Designing a nanobody against an actinomycete carrier domain

A phenylalanine on a helix, flanked by glutamates and an aspartate, marks the site considered here. The target is a carrier domain-containing protein from Actinomycetes, and the binder is a nanobody (VHH). All structures and binding outcomes are computed estimates, and none has been measured.

Target sequence: MTEAVADPRTEQEVRQTIREIVAEVAPEGTDDDVSSTMHLVDDLAFHSLSLLELAFTLEDEFDLPPIDEDIARSIVIVADVEQHVVDELAGRGELAAAQ

Starting nanobody: QVQLVESGGGLVQPGGSLRLSCVASGFTISDIRKGFMGWFRQAPGKEREGLSLISLRRDGATSYSDSVKGRFTISRDNAKNTVYLQMNSLKPEDTAVYYCVALLKEDGRWRRYWGQGTQVTVSS

The two are predicted to dock like this:
């Protein structure tokens, strides 16, 4: 297995990776394009444990601290997930500039 | 080839206990740096329900659905390449097929794997 030491990801790359993760973790697993405006519960059928699966996956992918319940309750659409991760990475100086 | 094989199901009376095992093959649990395993169940005519997760990256970081919190405990044994679900204070509504799940990052992509399932029946 080749382990690449890559430059930090751009915001656009982070948001795309999050949509790919959401597609895989969604309870029925879909290859269809996931859009940032989709509702996790209403459009993608997420429920309590599948939201935890998503949280664990994001934490592993981006090396995030555990997502607390207050933040989790404010997350409704895919864009909310994207924004939370982007904000965390930006605060750590881990976003690359757009090319 | 990733495979997950559940065992330990059976018939038990209300208030009883069972321990489910999920033996993994095709990967070594202790080698995973990004991923988790867990348990789901599905009763006849109902939607599949997630029960518990355990991170393979962290020191036993675990989560439980409200329906089983306090009664079920997830754990792992790296030497046996196995994840367990200890189920206590069983109720008739716990009757279902129980599935092991893994979500692993492979070749840059997240992939989900399911076991074949093991039947648990709680009845007097």
């Amino acid at each position: 297995m080749t382990e690449a030491v890559a430059d930090p990801r751009t915001e656009q790359e982070v948001r795309q990776t999050i949509r790919e993760i959401v597609a895989e973790v969604a309870p029925e697993g879909t290859d269809d394009d996931v859009s940032s405006t989709m509702h996790l519960v209403d459009d993608l059928a997420f429920h309590s444990l599948s939201l935890l699966e998503l949280a664990f996956t994001l934490e592993d992918e981006f090396d995030l601290p555990p997502i607390d319940e207050d933040i989790a309750r404010s997350i409704v659409i895919v864009a909310d997930v994207e924004q939370h991760v982007v904000d965390e990475l930006a605060g750590r100086g881990e976003l690359a500039a757009a090319q | 080839q990733v495979q997950l094989v559940e065992s330990g199901g059976g018939l038990v009376q209300p208030g009883g206990s069972l321990r489910l095992s999920c033996v993994a093959s095709g990967f070594t649990i202790s080698d995973i740096r990004k991923g988790f395993m867990g348990w789901f169940r599905q009763a006849p005519g109902k939607e599949r329900e997630g029960l518990s997760l355990i991170s393979l990256r962290r020191d036993g970081a675990t989560s439980y659905s409200d329906s089983v919190k306090g009664r079920f405990t997830i754990s792992r044994d790296n030497a046996k390449n196995t994840v367990y679900l200890q189920m206590n204070s069983l109720k008739p509504e716990d009757t279902a097929v129980y599935y092991c799940v893994a979500l692993l990052k492979e070749d840059g992509r997240w992939r989900r794997y399911w076991g074949q399932g093991t039947q648990v029946t709680v009845s007097s």

Numbering runs sequentially along each chain, not by an antibody scheme. Each variant is compared with the parent sequence, the best design so far.

1. What does W110→N do in CDR3? The tryptophan lies against target I21, T57 and D60 and hydrogen-bonds to E61. Result: The variant is less likely to bind, by the model, and W110 stays. The asparagine hydrogen-bonds to target E24 instead, while binder R112 loses its backbone bond there. A small amide probably cannot replace the broad ring.

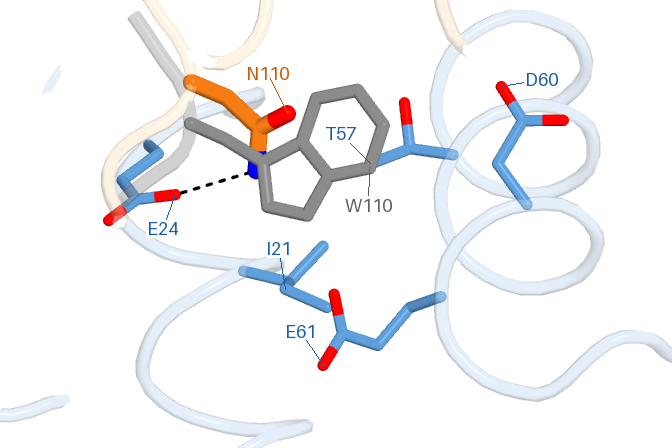
W110→N, with the old side chain gray, the new one orange, and target I21, E24, T57, D60 and E61 blue. Only one of the repeated predictions is pictured each time, with dashes for its possible hydrogen bonds; the description keeps to bonds found in a majority of the models.

2. How does R57→S fare in CDR2? The arginine rests on target D60 and forms a salt bridge with it. Result: Predicted binding is about the same, and the parent sequence stands. Serine hydrogen-bonds to D60, which may make up for the lost charge pair.

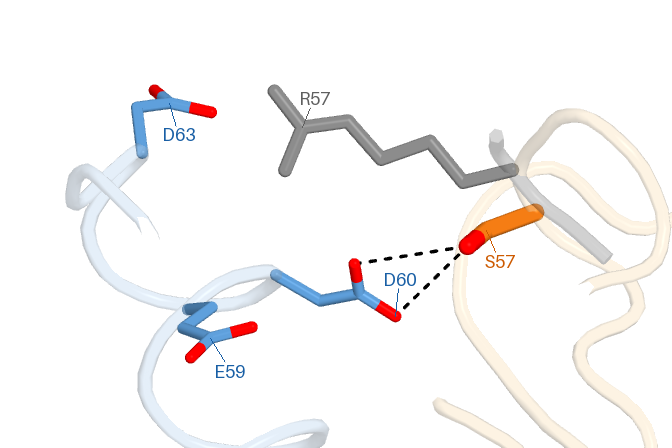
R57→S beside target E59, D60 and D63.

3. What follows from R112→K in CDR3? The arginine pairs with target E53, touches V25 and hydrogen-bonds to its backbone, while its own backbone bonds to E24. Result: By the model, binding is more likely, and K112 is carried forward. Lysine keeps those polar links and leans on E24. Binder K34 gains a salt bridge to target D63, while binder R57 stops packing against D60. Lysine may fit the same charge into this spot more comfortably.

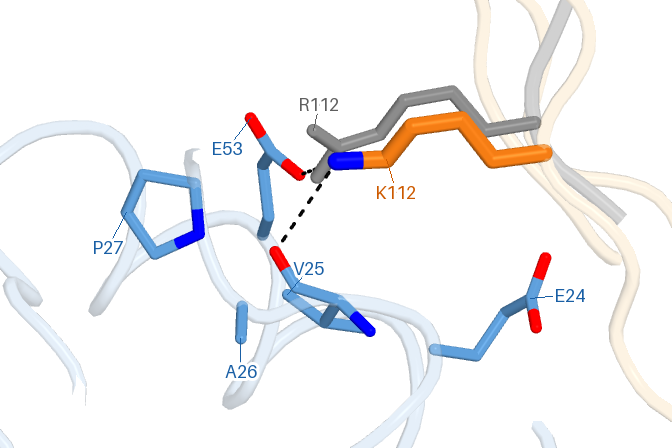
R112→K with target E24, V25, A26, P27 and E53.

4. What happens with L103→T in CDR3? The leucine sits against target T57. Result: The model finds this variant about as likely to bind, so leucine remains. Threonine hydrogen-bonds to target E53, and the backbone of binder R48 bonds to E28. Binder F36 and F40 lose contact with target E53, however, as does binder L53 with target L52. The gains and losses plausibly cancel.

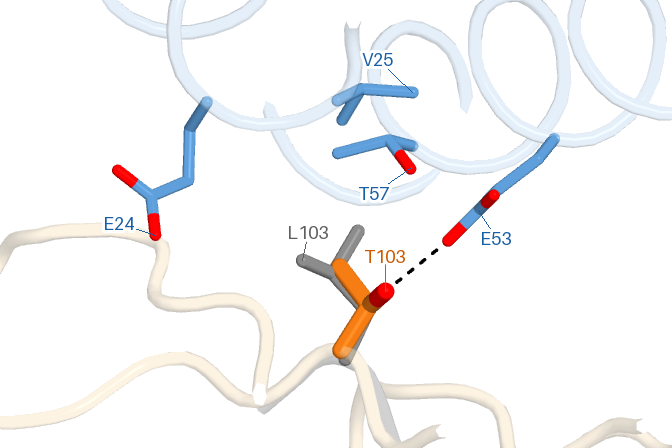
L103→T near target E24, V25, E53 and T57.

5. How does G35→I affect CDR1? The glycine backbone hydrogen-bonds to target D60. Result: Binding becomes less likely in the model, and the change is dropped. Isoleucine finds no lasting contact, binder K34 loses its bonds to target D60 and D63, and binder F40 leaves target E53. A new backbone bond joins binder G50 to target H47. The loop may need glycine's small size or flexibility to approach D60.

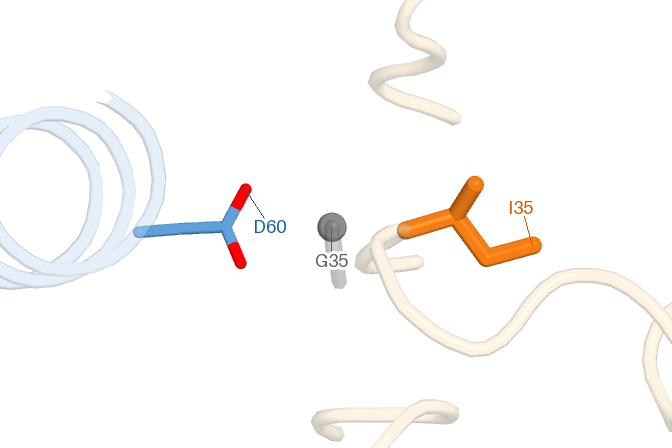
G35→I next to target D60.

6. What does L103→Y do? In the parent sequence, this leucine contacts target T57. Result: The model rates the variant less likely to bind, and it is set aside. Tyrosine has no stable partner. Binder K34, F36 and S55 pick up contacts, but K112 loses its hydrogen bonds to target E24 and V25, and K34 its bridge to D63. The larger ring probably displaces its neighbours.

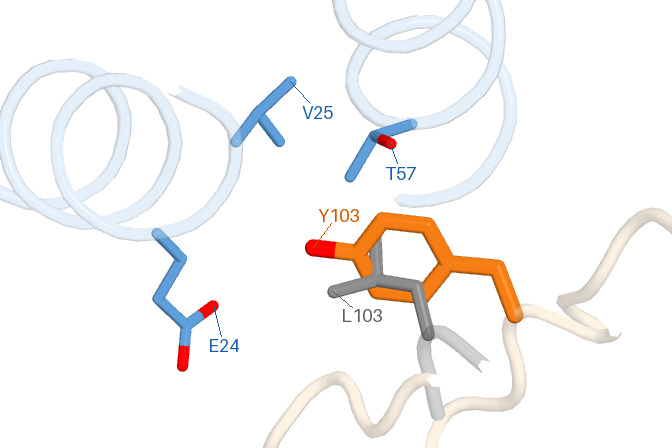
L103→Y near target E24, V25 and T57.

7. What comes of R111→Q in CDR3? The arginine only grazes target E24. Result: This variant is predicted to be less likely to bind, so R111 stays. Glutamine grazes E24 too, and the contacts do not explain the difference. Losing a positive charge near an acidic target is one possible cause.

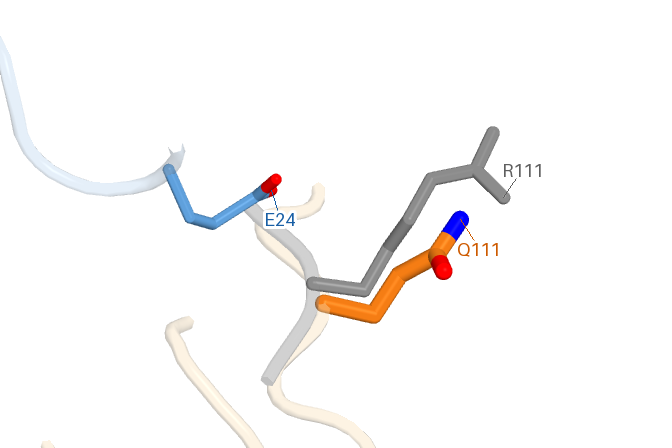
R111→Q beside target E24.

8. How does W110→H fare? The tryptophan covers target I21, T57, D60 and E61, with a hydrogen bond to E61. Result: By the model, the variant is far less likely to bind, and tryptophan is retained. Histidine still meets I21 and T57 but loses D60 and E61. As with asparagine, the smaller side chain seems unable to span this patch.

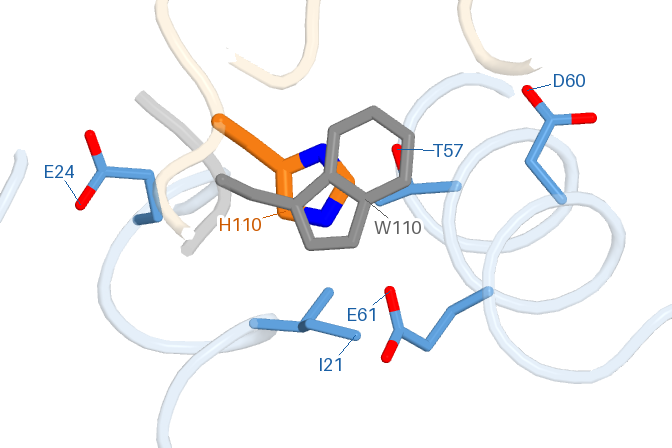
W110→H among target I21, E24, T57, D60 and E61.

9. What is the effect of L53→E in CDR2? The binder's leucine nestles against target L49, L52, E53 and F56. Result: The computed chance of binding falls, and leucine stays. Of those partners, the glutamate touches only target E53, bringing like charges together. Binder F40 also loses that residue, although binder R57 settles back against D60. Repulsion and lost hydrophobic contact are the likely costs.

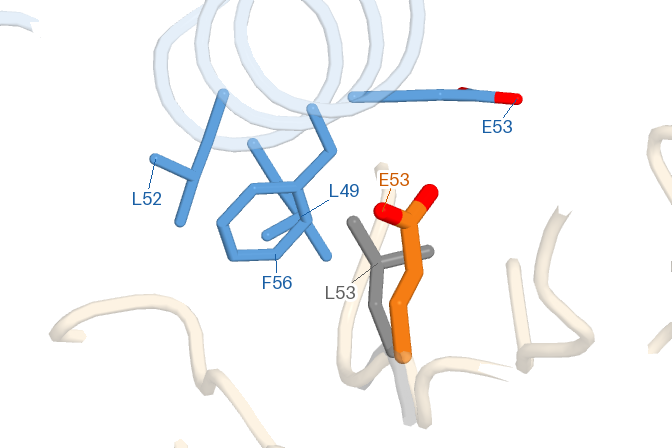
Binder L53→E facing target L49, L52, E53 and F56.

10. What happens with S55→R in CDR2? The serine has no consistent contact with the target. Result: The variant is more likely to bind, by the model, and becomes the parent sequence. Arginine lies along target F56, hydrogen-bonds to its backbone and forms salt bridges with E59 and D60. Its reach and charge appear to outweigh the packing lost between binder F36 and target F56, and between binder F40 and target E53.

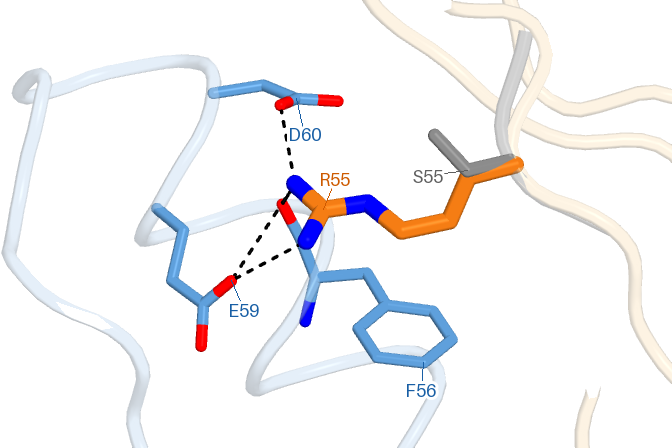
S55→R with target F56, E59 and D60.

11. What does R55→W do? The arginine engages target F56, E59 and D60. Result: The model makes binding far less likely, so R55 remains. Tryptophan still touches F56, but the salt bridges and the backbone hydrogen bond disappear. Bulk alone seems a poor substitute for positive charge beside these acids.

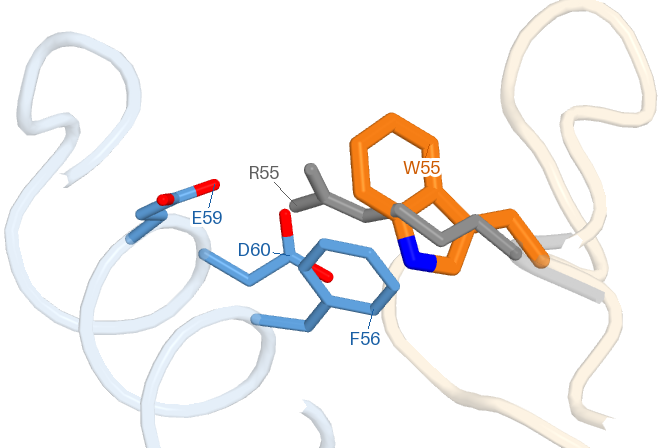
R55→W with target F56, E59 and D60.

12. What follows from L103→V? The leucine still rests against target T57. Result: Binding is predicted to be more likely, and V103 is adopted. Valine only brushes target V25, E53 and T57, while binder F36 regains target F56. A compact, nonpolar residue may let its neighbours settle, which would fit the setback with bulky tyrosine and the lack of gain with polar threonine.

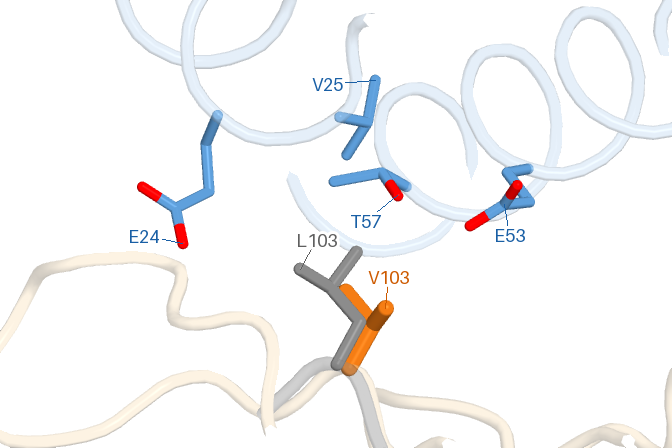
L103→V near target E24, V25, E53 and T57.

13. How does K105→S affect CDR3? The lysine forms a salt bridge with target E61. Result: The modelled likelihood of binding hardly moves, and the parent sequence keeps K105. Serine scarcely reaches E61, and binder K34 loses a hydrogen bond to the backbone of target D60. This salt bridge seems to add little, perhaps because binder W110 also engages E61.

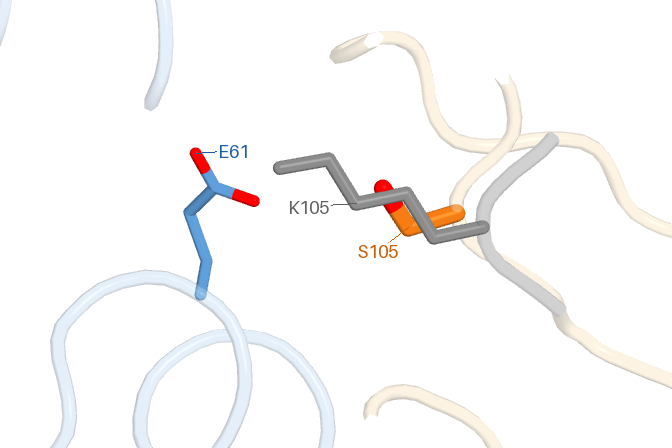
K105→S beside target E61.

14. What comes of R55→S? The arginine contacts target F56 and its backbone and pairs with E59 and D60. Result: Restoring serine leaves the design far less likely to bind, by the model, so arginine stays. Serine merely skims F56, and a new contact between binder F36 and target T57 does not compensate. This supports the inference that position 55 needs both length and positive charge.

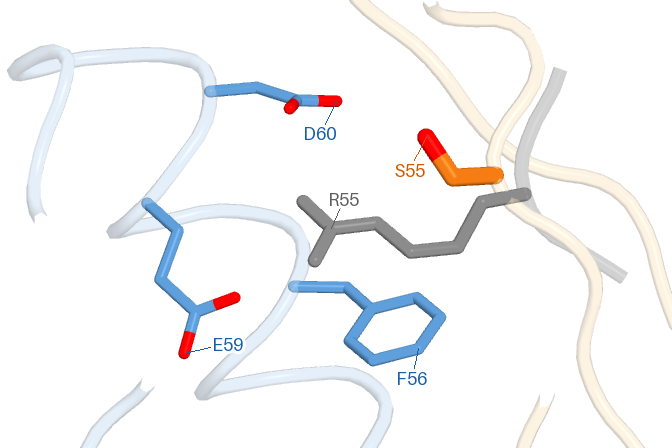
R55→S with target F56, E59 and D60.

15. What is the effect of F36→N in CDR1? The phenylalanine presses against target E53 and F56. Result: The model judges this variant more likely to bind, and N36 joins the parent sequence. Asparagine keeps contact with F56 and hydrogen-bonds to target T57. Binder R48 and K112 gain hydrogen bonds to target H47 and V25, respectively, and V103 closes on target E53, though R55 loses its bond to the F56 backbone. A smaller polar residue may allow a closer fit.

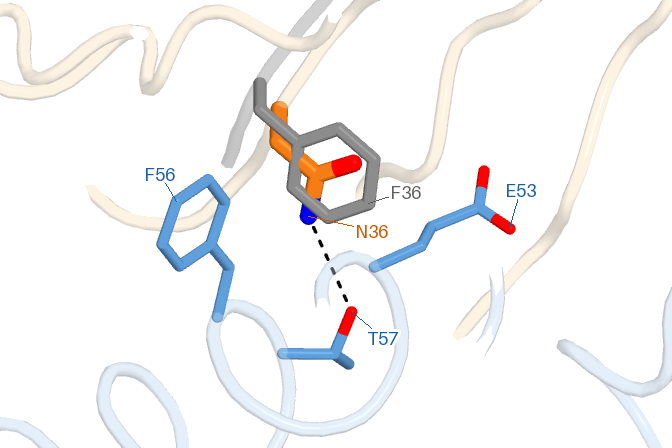
F36→N facing target E53, F56 and T57.

16. How does K112→G fare? The lysine lies against target V25 and E53, forms a salt bridge with E53, and hydrogen-bonds to E24 and the V25 backbone. Result: Binding is far less likely in the model, and lysine is kept. Only the bond from the binder's backbone to E24 survives. Arginine and lysine both reach V25 and E53, so the loss of a long, positive side chain probably explains the drop.

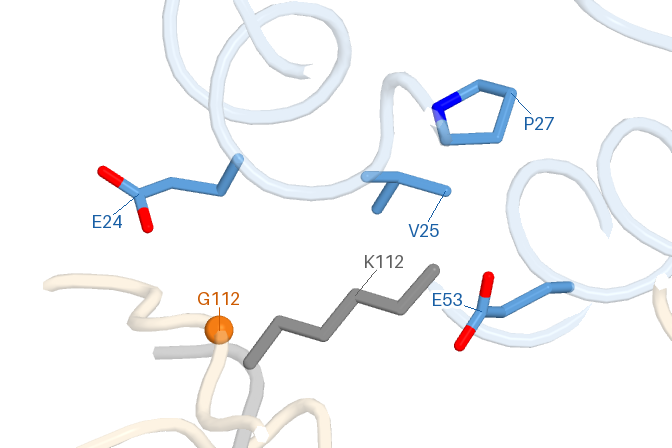
K112→G with target E24, V25, P27 and E53.

The best design overall is variant 15, which carries F36→N, S55→R, L103→V and R112→K. By the model, it is far more likely to bind than the starting nanobody, and its interface is predicted with confidence.

Final nanobody: QVQLVESGGGLVQPGGSLRLSCVASGFTISDIRKGNMGWFRQAPGKEREGLSLIRLRRDGATSYSDSVKGRFTISRDNAKNTVYLQMNSLKPEDTAVYYCVAVLKEDGRWRKYWGQGTQVTVSS

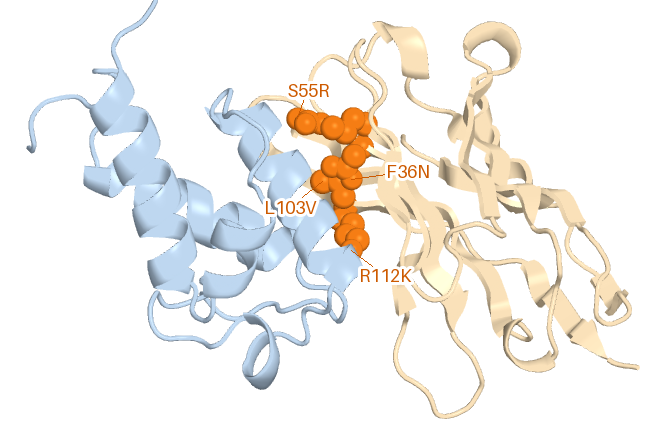
The whole final complex, with the target pale blue, the binder pale orange, and side chains that differ from the start as orange spheres.

Against this target, the predictions favor long, positive side chains that reach the acidic residues: binder R55 for target E59 and D60, and binder K112 for target E53. They also prefer arginine to glutamine at binder position 111, despite its slight contact. Not every salt bridge counts equally, since binder R57 or K105 can become serine with little predicted effect.

Alongside those charges, the predictions favor a broad aromatic ring at binder position 110, spanning target I21, T57, D60 and E61, and a hydrophobic leucine at position 53, against target L49, L52 and F56. Smaller residues suit the other key binder positions: glycine at 35, a hydrogen-bonding asparagine at 36 and a nonpolar valine at 103. The changes to avoid, by the model, are added bulk at 35 or 103, an acid at 53, a smaller side chain at 110, and loss of the positive side chain at 55, 111 or 112.